The target was a DUF6415 family natural product biosynthesis protein from Streptomyces.

Target sequence: MAAALVTAEQQCPSLDIGSLRSAARRLLADEAELPSEGELETLTLQMRGHLMLAIPVVEALADRFPEDDVPSACAHAAAMEARIRLGLEPRRGLPAQVAHAQRLARSVNALCDHYENLSGGQPVVLDPERAALLDLWNHCIHCETCTTRDGEGVNANLPCAAAERLYGVYRRAAGVSGVRP

Starting minibinder sequence: RERLAYILRALGAGLPIDYGSEEERRNIAEIARLQEELFERMRGLSFEEAQAESRRLVDTSYRILYR

Predicted starting complex, target first:
Amino acid sequence: MAAALVTAEQQCPSLDIGSLRSAARRLLADEAELPSEGELETLTLQMRGHLMLAIPVVEALADRFPEDDVPSACAHAAAMEARIRLGLEPRRGLPAQVAHAQRLARSVNALCDHYENLSGGQPVVLDPERAALLDLWNHCIHCETCTTRDGEGVNANLPCAAAERLYGVYRRAAGVSGVRP
Amino acid sequence: RERLAYILRALGAGLPIDYGSEEERRNIAEIARLQEELFERMRGLSFEEAQAESRRLVDTSYRILYR
């Protein structure tokens, strides 16, 4: 039936969060019955389809924000995690396959949460002092100098100009809040 | 690397994290406590202390996440 042409628009700009969360609840609710093997196969395919739909929507939404925006960076990370989970294959056996379906369902819920955060829900307000420390710690994770180990396997604690600059941003944000008592 | 970076940023910003298991949920809660403790201590540290503590947070969190 051709009358459904209008519904194609909805898959691009918006995500039916209620429907996705309801589907995930079948696998994640405390009172959820253990699915039969056949039902589990259906639920797994359903979760995979939901992720394939949600991932590009969340990525496109996150791309609308500045590169250094923390909420959008977290949304990109969640989408990347979901892509990785889509590529994993569980071991045979009902318990392993239930756990896999549940992991996919958790990714569905997380993408819905990120979608809401970015698309006009309550904005995440992060004060500059806190944001600067998160930037410093993110740098410490990725920087070759900050992650260098000595011969004993312990952090070599090498000087790092980028870490010092980021600490400076933190100090300026903290100092602007006033004189310490 | 990438998952730890996501976790620390999301925890510090109060944003959602998708847990793979209940064990991971507990590990992430422990990381959250360490991170919040450092947020509070950081104002009393020199740069050298802050750099060392930041690197220790990252190392400890990585060990917790992948133990």

All structures and outcomes here were computed predictions, not laboratory measurements.

The first candidate carried Gly20Asp, in a binder loop where glycine only grazed the target's Arg85, Arg103 and Arg106. Applied to the starting design, the mutation was predicted to favor binding. Asp20 formed a salt bridge with Arg85, rested against Arg103 and hydrogen-bonded to it through its own backbone. The binder's Tyr6 and Asp18 also gained hydrogen bonds to target His114 and Ser107, respectively. A negative charge probably suited this cluster of arginines. The candidate became the parent, the design on which further mutations were made and against which they were judged.

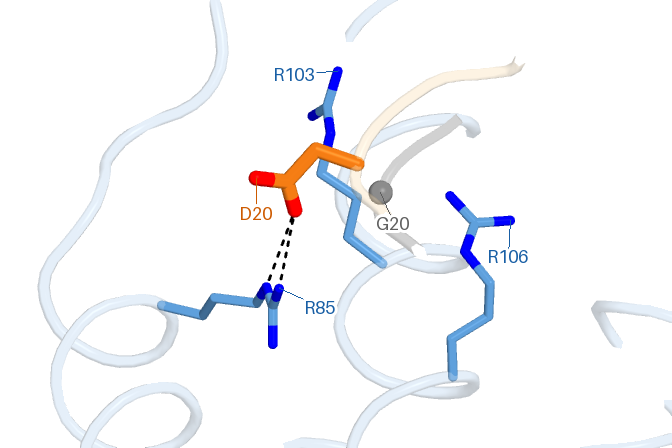
Gly20Asp, with the old residue in gray, the new one in orange, and target Arg85, Arg103 and Arg106 in blue. Throughout, dashed lines are the polar contacts of just the one model drawn; the description keeps to bonds found in a majority of the models.

At the binder's N-terminus, Arg1Tyr replaced an arginine that lay against target Ile141 and hydrogen-bonded to its backbone. The mutation was predicted to leave binding about unchanged. Tyrosine lost the hydrogen bond but touched His142 as well as Ile141, which may have been an even trade. The parent kept Arg1.

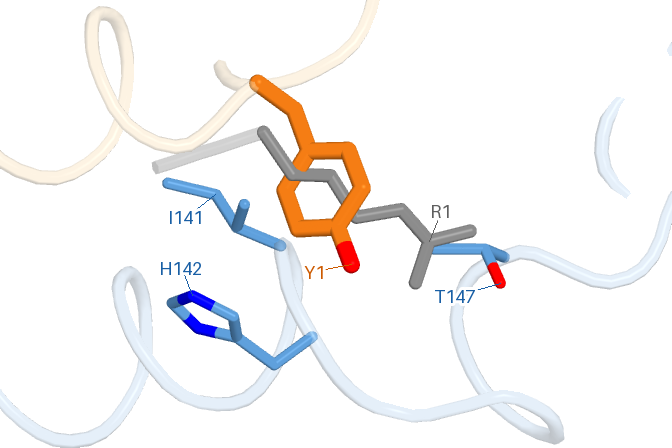
Arg1Tyr beside target Ile141, His142 and Thr147.

Asp20Gln put a neutral amide in place of the loop carboxylate that engaged target Arg85 and Arg103. For this variant, the predicted affinity declined. Glutamine only skimmed the arginines, with neither the salt bridge nor the backbone hydrogen bond, and binder Asp18 lost its bond to target Ser107. Both the missing charge and the longer side chain could have contributed.

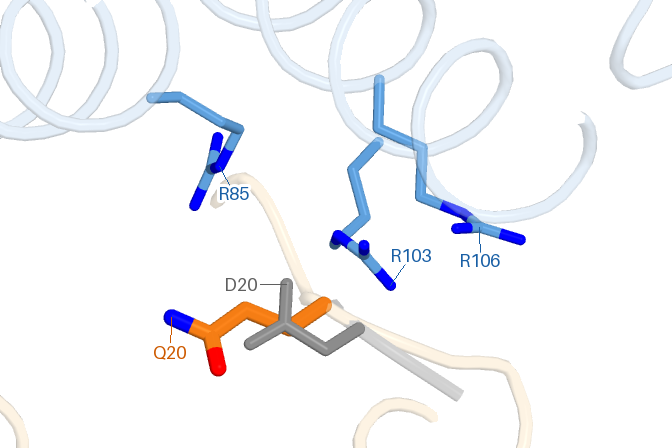
Asp20Gln with target Arg85, Arg103 and Arg106.

Asp20Glu kept the charge facing target Arg85 and Arg103 but lengthened the side chain by a methylene group. This variant's computed affinity sank below the parent's. Glutamate still paired with Arg85, yet both the packing and the backbone hydrogen bond at Arg103 disappeared. Charge alone was apparently not enough, and the shorter aspartate, which stayed, may have seated the loop better.

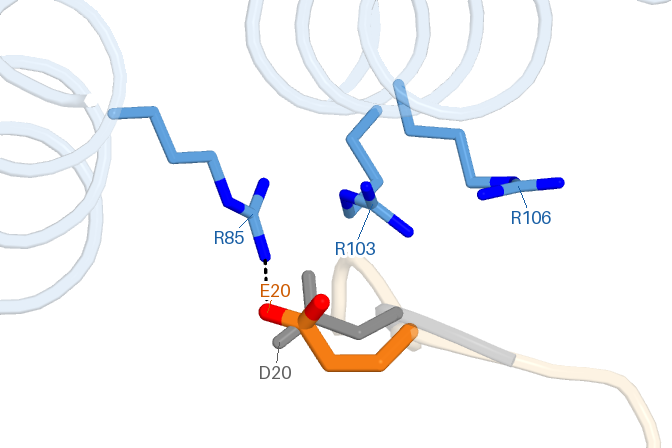
Asp20Glu near target Arg85, Arg103 and Arg106.

Ala29Glu changed a position in the binder's second helix that had no lasting contact with the target. For the binder carrying it, the modelled association was favored over the parent's. Glu29 made no lasting contact either, so the interface did not explain the gain. An effect on helix stability or overall charge was possible, but only a guess. Glu29 joined Asp20 in the new parent.

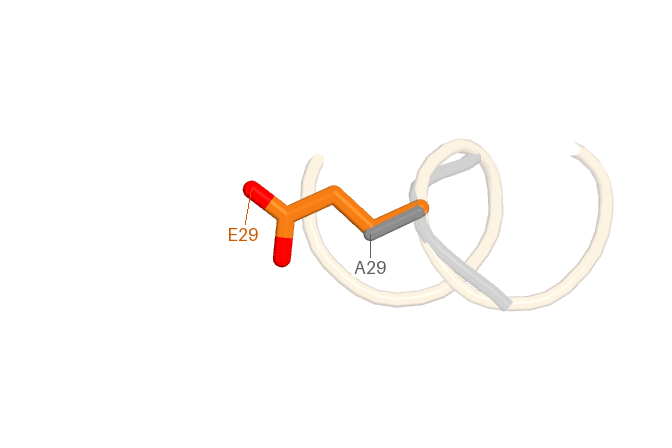
Ala29Glu, with no target residue close enough to be drawn.

In the binder's first helix, Arg3Ile replaced an arginine that leaned on target Glu81 and formed a salt bridge with it, while sitting near the like-charged Arg85. This form was predicted to grip the target less tightly. Isoleucine found no stable partner, and binder Tyr6 lost touch with target Ala78 and Glu81, along with its hydrogen bond to His114. Reaching Glu81 seemed to matter more than relieving any repulsion from Arg85, and Arg3 remained.

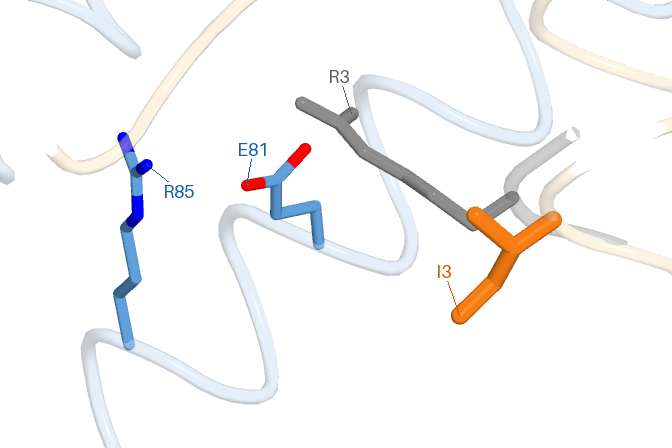
Arg3Ile with target Glu81 and Arg85.

Asp18Glu lengthened another acid in the binder's loop. The aspartate had paired with target Arg85, touched Arg106, Ser107 and Ala110, and hydrogen-bonded to Ser107, all close to the negative Glu81. Applied to the parent, the mutation favored binding in the prediction. Glu18 gave up Ser107 and kept the other contacts, so no new interaction accounted for the improvement. Perhaps its longer reach allowed a more comfortable salt bridge. It was carried forward alongside Asp20 and Glu29.

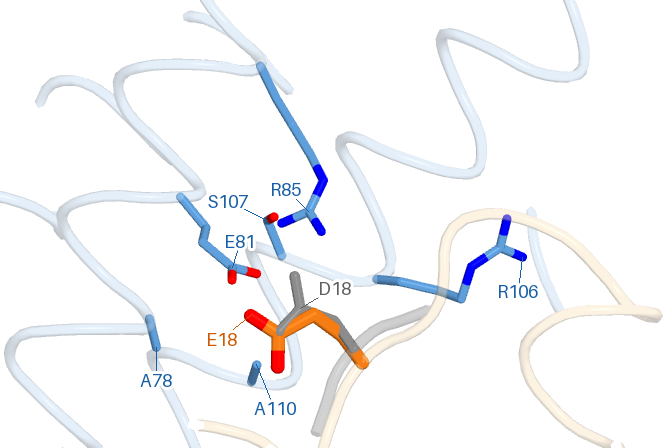
Asp18Glu among target Ala78, Glu81, Arg85, Arg106, Ser107 and Ala110.

Asp20Glu was then made on this new parent, where Asp20 still engaged target Arg85 and Arg103. The mutation was predicted to weaken binding sharply. Glu20 formed salt bridges with both arginines and lay against Arg103, but the backbone hydrogen bond was again missing. An added salt bridge was thus no guarantee of a gain, and the placement of the loop's backbone probably counted for more. The parent was unchanged.

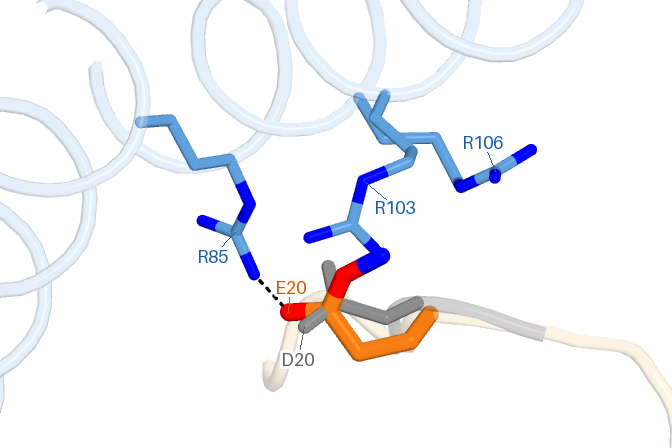
Asp20Glu with target Arg85, Arg103 and Arg106.

Earlier in the same binder loop, Leu15Glu replaced a leucine nestled against target Pro71, Cys74 and Val124. The predicted affinity of this variant fell steeply. Glutamate still touched Pro71 and Cys74 and added a hydrogen bond to Asn117, but it lost Val124. Further along, binder Glu18 lost its salt bridge to target Arg85, and Asp20 its backbone bond to Arg103. Placing a charge on a nonpolar patch was likely costly and may have unsettled the whole loop.

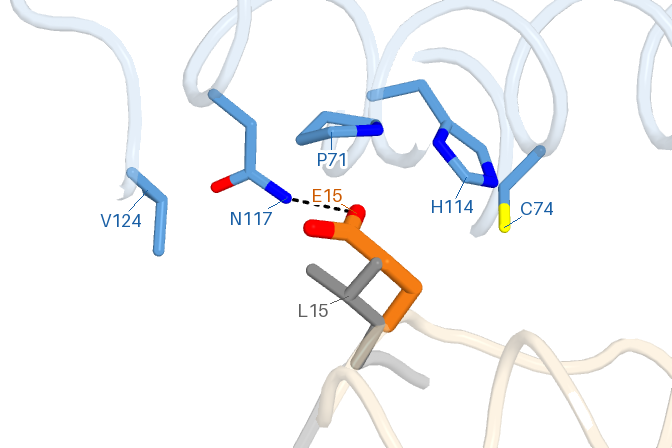
Leu15Glu among target Pro71, Cys74, His114, Asn117 and Val124.

Asp20Pro placed a proline where the binder's aspartate had bridged to target Arg85 and bonded through its backbone to Arg103. The variant's expected affinity dropped far below the parent's. Proline made only glancing contact with Arg103 and Arg106. It carries no charge and restricts the backbone, so it probably lacked both the attraction and the shape that aspartate supplied.

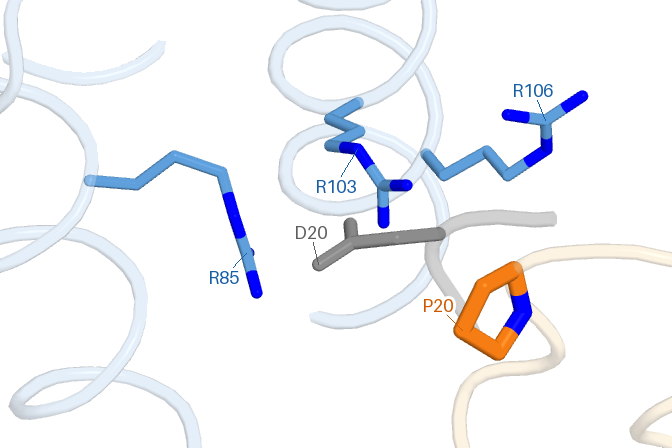
Asp20Pro beside target Arg85, Arg103 and Arg106.

In the binder's third helix, Val58Ile enlarged a side chain that sat against target Cys140 and Ile141. The modelled association was on par with the parent's. Isoleucine stayed on Ile141 but no longer touched Cys140, suggesting that the site tolerated a little more nonpolar bulk without rewarding it. Val58 was retained.

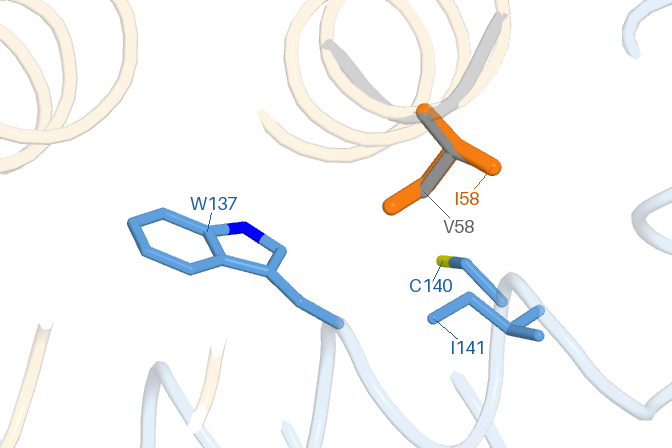
Val58Ile with target Trp137, Cys140 and Ile141.

Arg1Phe returned to the binder's N-terminus, where arginine now touched target Ile141 and His142 and still hydrogen-bonded to the Ile141 backbone. This form was predicted to hold the target about as tightly as the parent. Phenylalanine kept only the packing against Ile141. Together with the tyrosine result, this suggested that the hydrogen bond was dispensable, at least with a large side chain covering Ile141. The mutation was not adopted.

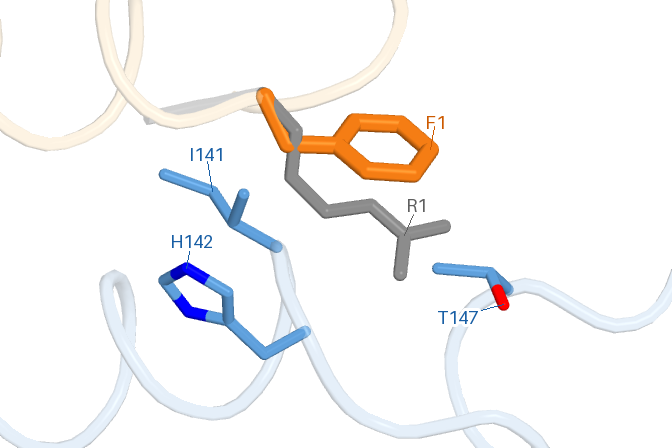
Arg1Phe beside target Ile141, His142 and Thr147.

Arg3Ala shortened the first-helix side chain that paired with target Glu81 to a methyl group. Applied to the parent, it strongly disfavored predicted binding. Alanine had no persistent contact, and binder Tyr6 again slipped off target Ala78 and Glu81. A new hydrogen bond from binder Arg43 to target Ser177 evidently did not compensate. As with isoleucine, the losses suggested that Arg3 both supplied a salt bridge and helped position Tyr6.

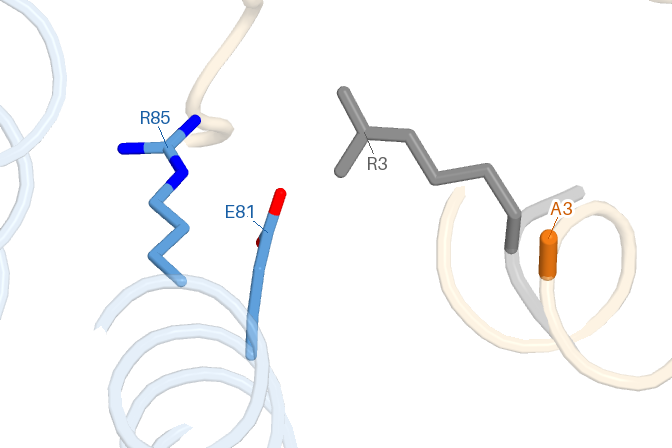
Arg3Ala near target Glu81 and Arg85.

Tyr6Met changed that neighboring tyrosine, which spread across target Cys74, Ala77, Ala78 and Glu81 and hydrogen-bonded to His114. The mutation was predicted to weaken binding greatly. Methionine reached only Cys74 and Ala77, and binder Arg3 lost its packing and salt bridge with Glu81. A flexible chain with no hydroxyl seemed a poor substitute for the broad ring, and positions 3 and 6 appeared to support each other. Tyr6 stayed.

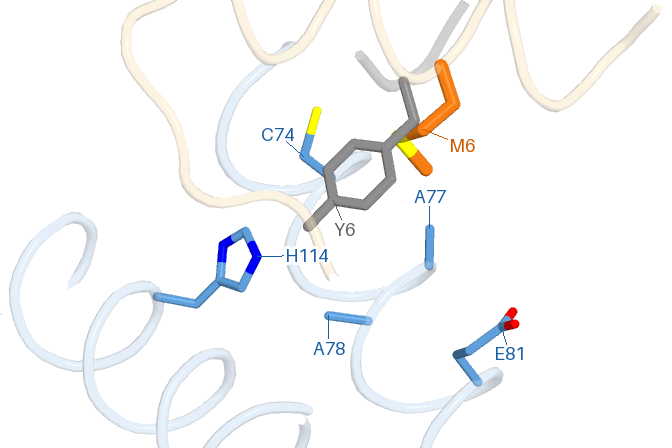
Tyr6Met among target Cys74, Ala77, Ala78, Glu81 and His114.

Tyr19Glu put an acid between the binder's Glu18 and Asp20, replacing a tyrosine that rested on target Arg106 and bonded to it through the loop's backbone. For this variant, the computed affinity declined markedly. Glu19 merely brushed Arg85 and Arg106, while Glu18 lost its salt bridge to Arg85 and Asp20 its packing against Arg103. The ring may have braced the loop, and adjacent acids may have repelled one another. The parent kept Tyr19.

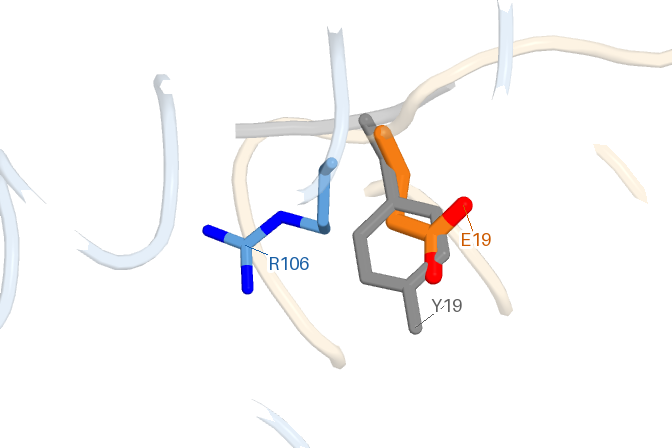
Tyr19Glu with target Arg106.

The best design overall combined Gly20Asp, Ala29Glu and Asp18Glu. It was predicted to bind far better than the starting design, and its interface was modelled with confidence.

Final sequence: RERLAYILRALGAGLPIEYDSEEERRNIEEIARLQEELFERMRGLSFEEAQAESRRLVDTSYRILYR

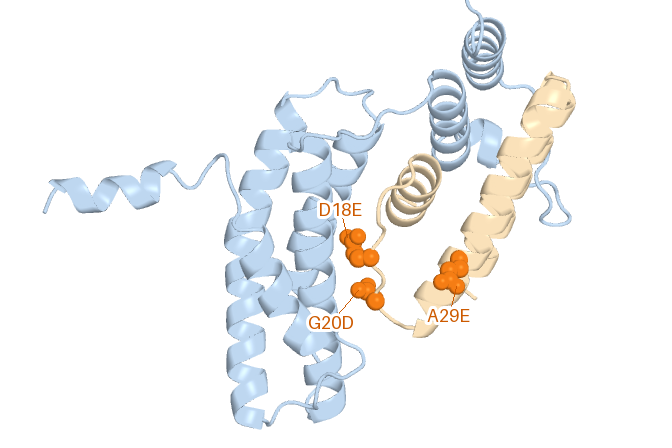
The final complex, with the target in pale blue, the binder in pale orange, and the side chains changed by Asp18Glu, Gly20Asp and Ala29Glu as orange spheres.

Against this target, the predictions favored precisely placed acids facing its Arg85, Arg103 and Arg106: glutamate at binder position 18 and aspartate at 20, with tyrosine between them. They also favored nonpolar Leu15 on the target's Pro71, Cys74 and Val124, a long, positive Arg3 reaching target Glu81, and aromatic Tyr6 bonding to target His114. Glutamate was preferred at position 29 for reasons the contacts did not reveal, while position 1 tolerated aromatic rings and position 58 an isoleucine.

The rest of the modelled interface relied largely on the binder's second and third helices. Gln35, Leu38, Phe39, Ser54 and Leu57 surrounded target Trp137, Met42 and Phe47 met target Tyr170 and Tyr167, and Glu36, Arg43 and Asp59 paired with target Arg130, Glu129 and Arg149. These positions were never mutated, so their preferences remained untested. Where mutations were tried, the predictions argued against lengthening or neutralizing Asp20, putting acids at 15 or 19, making position 3 nonpolar, and trading the ring of Tyr6 for a flexible chain.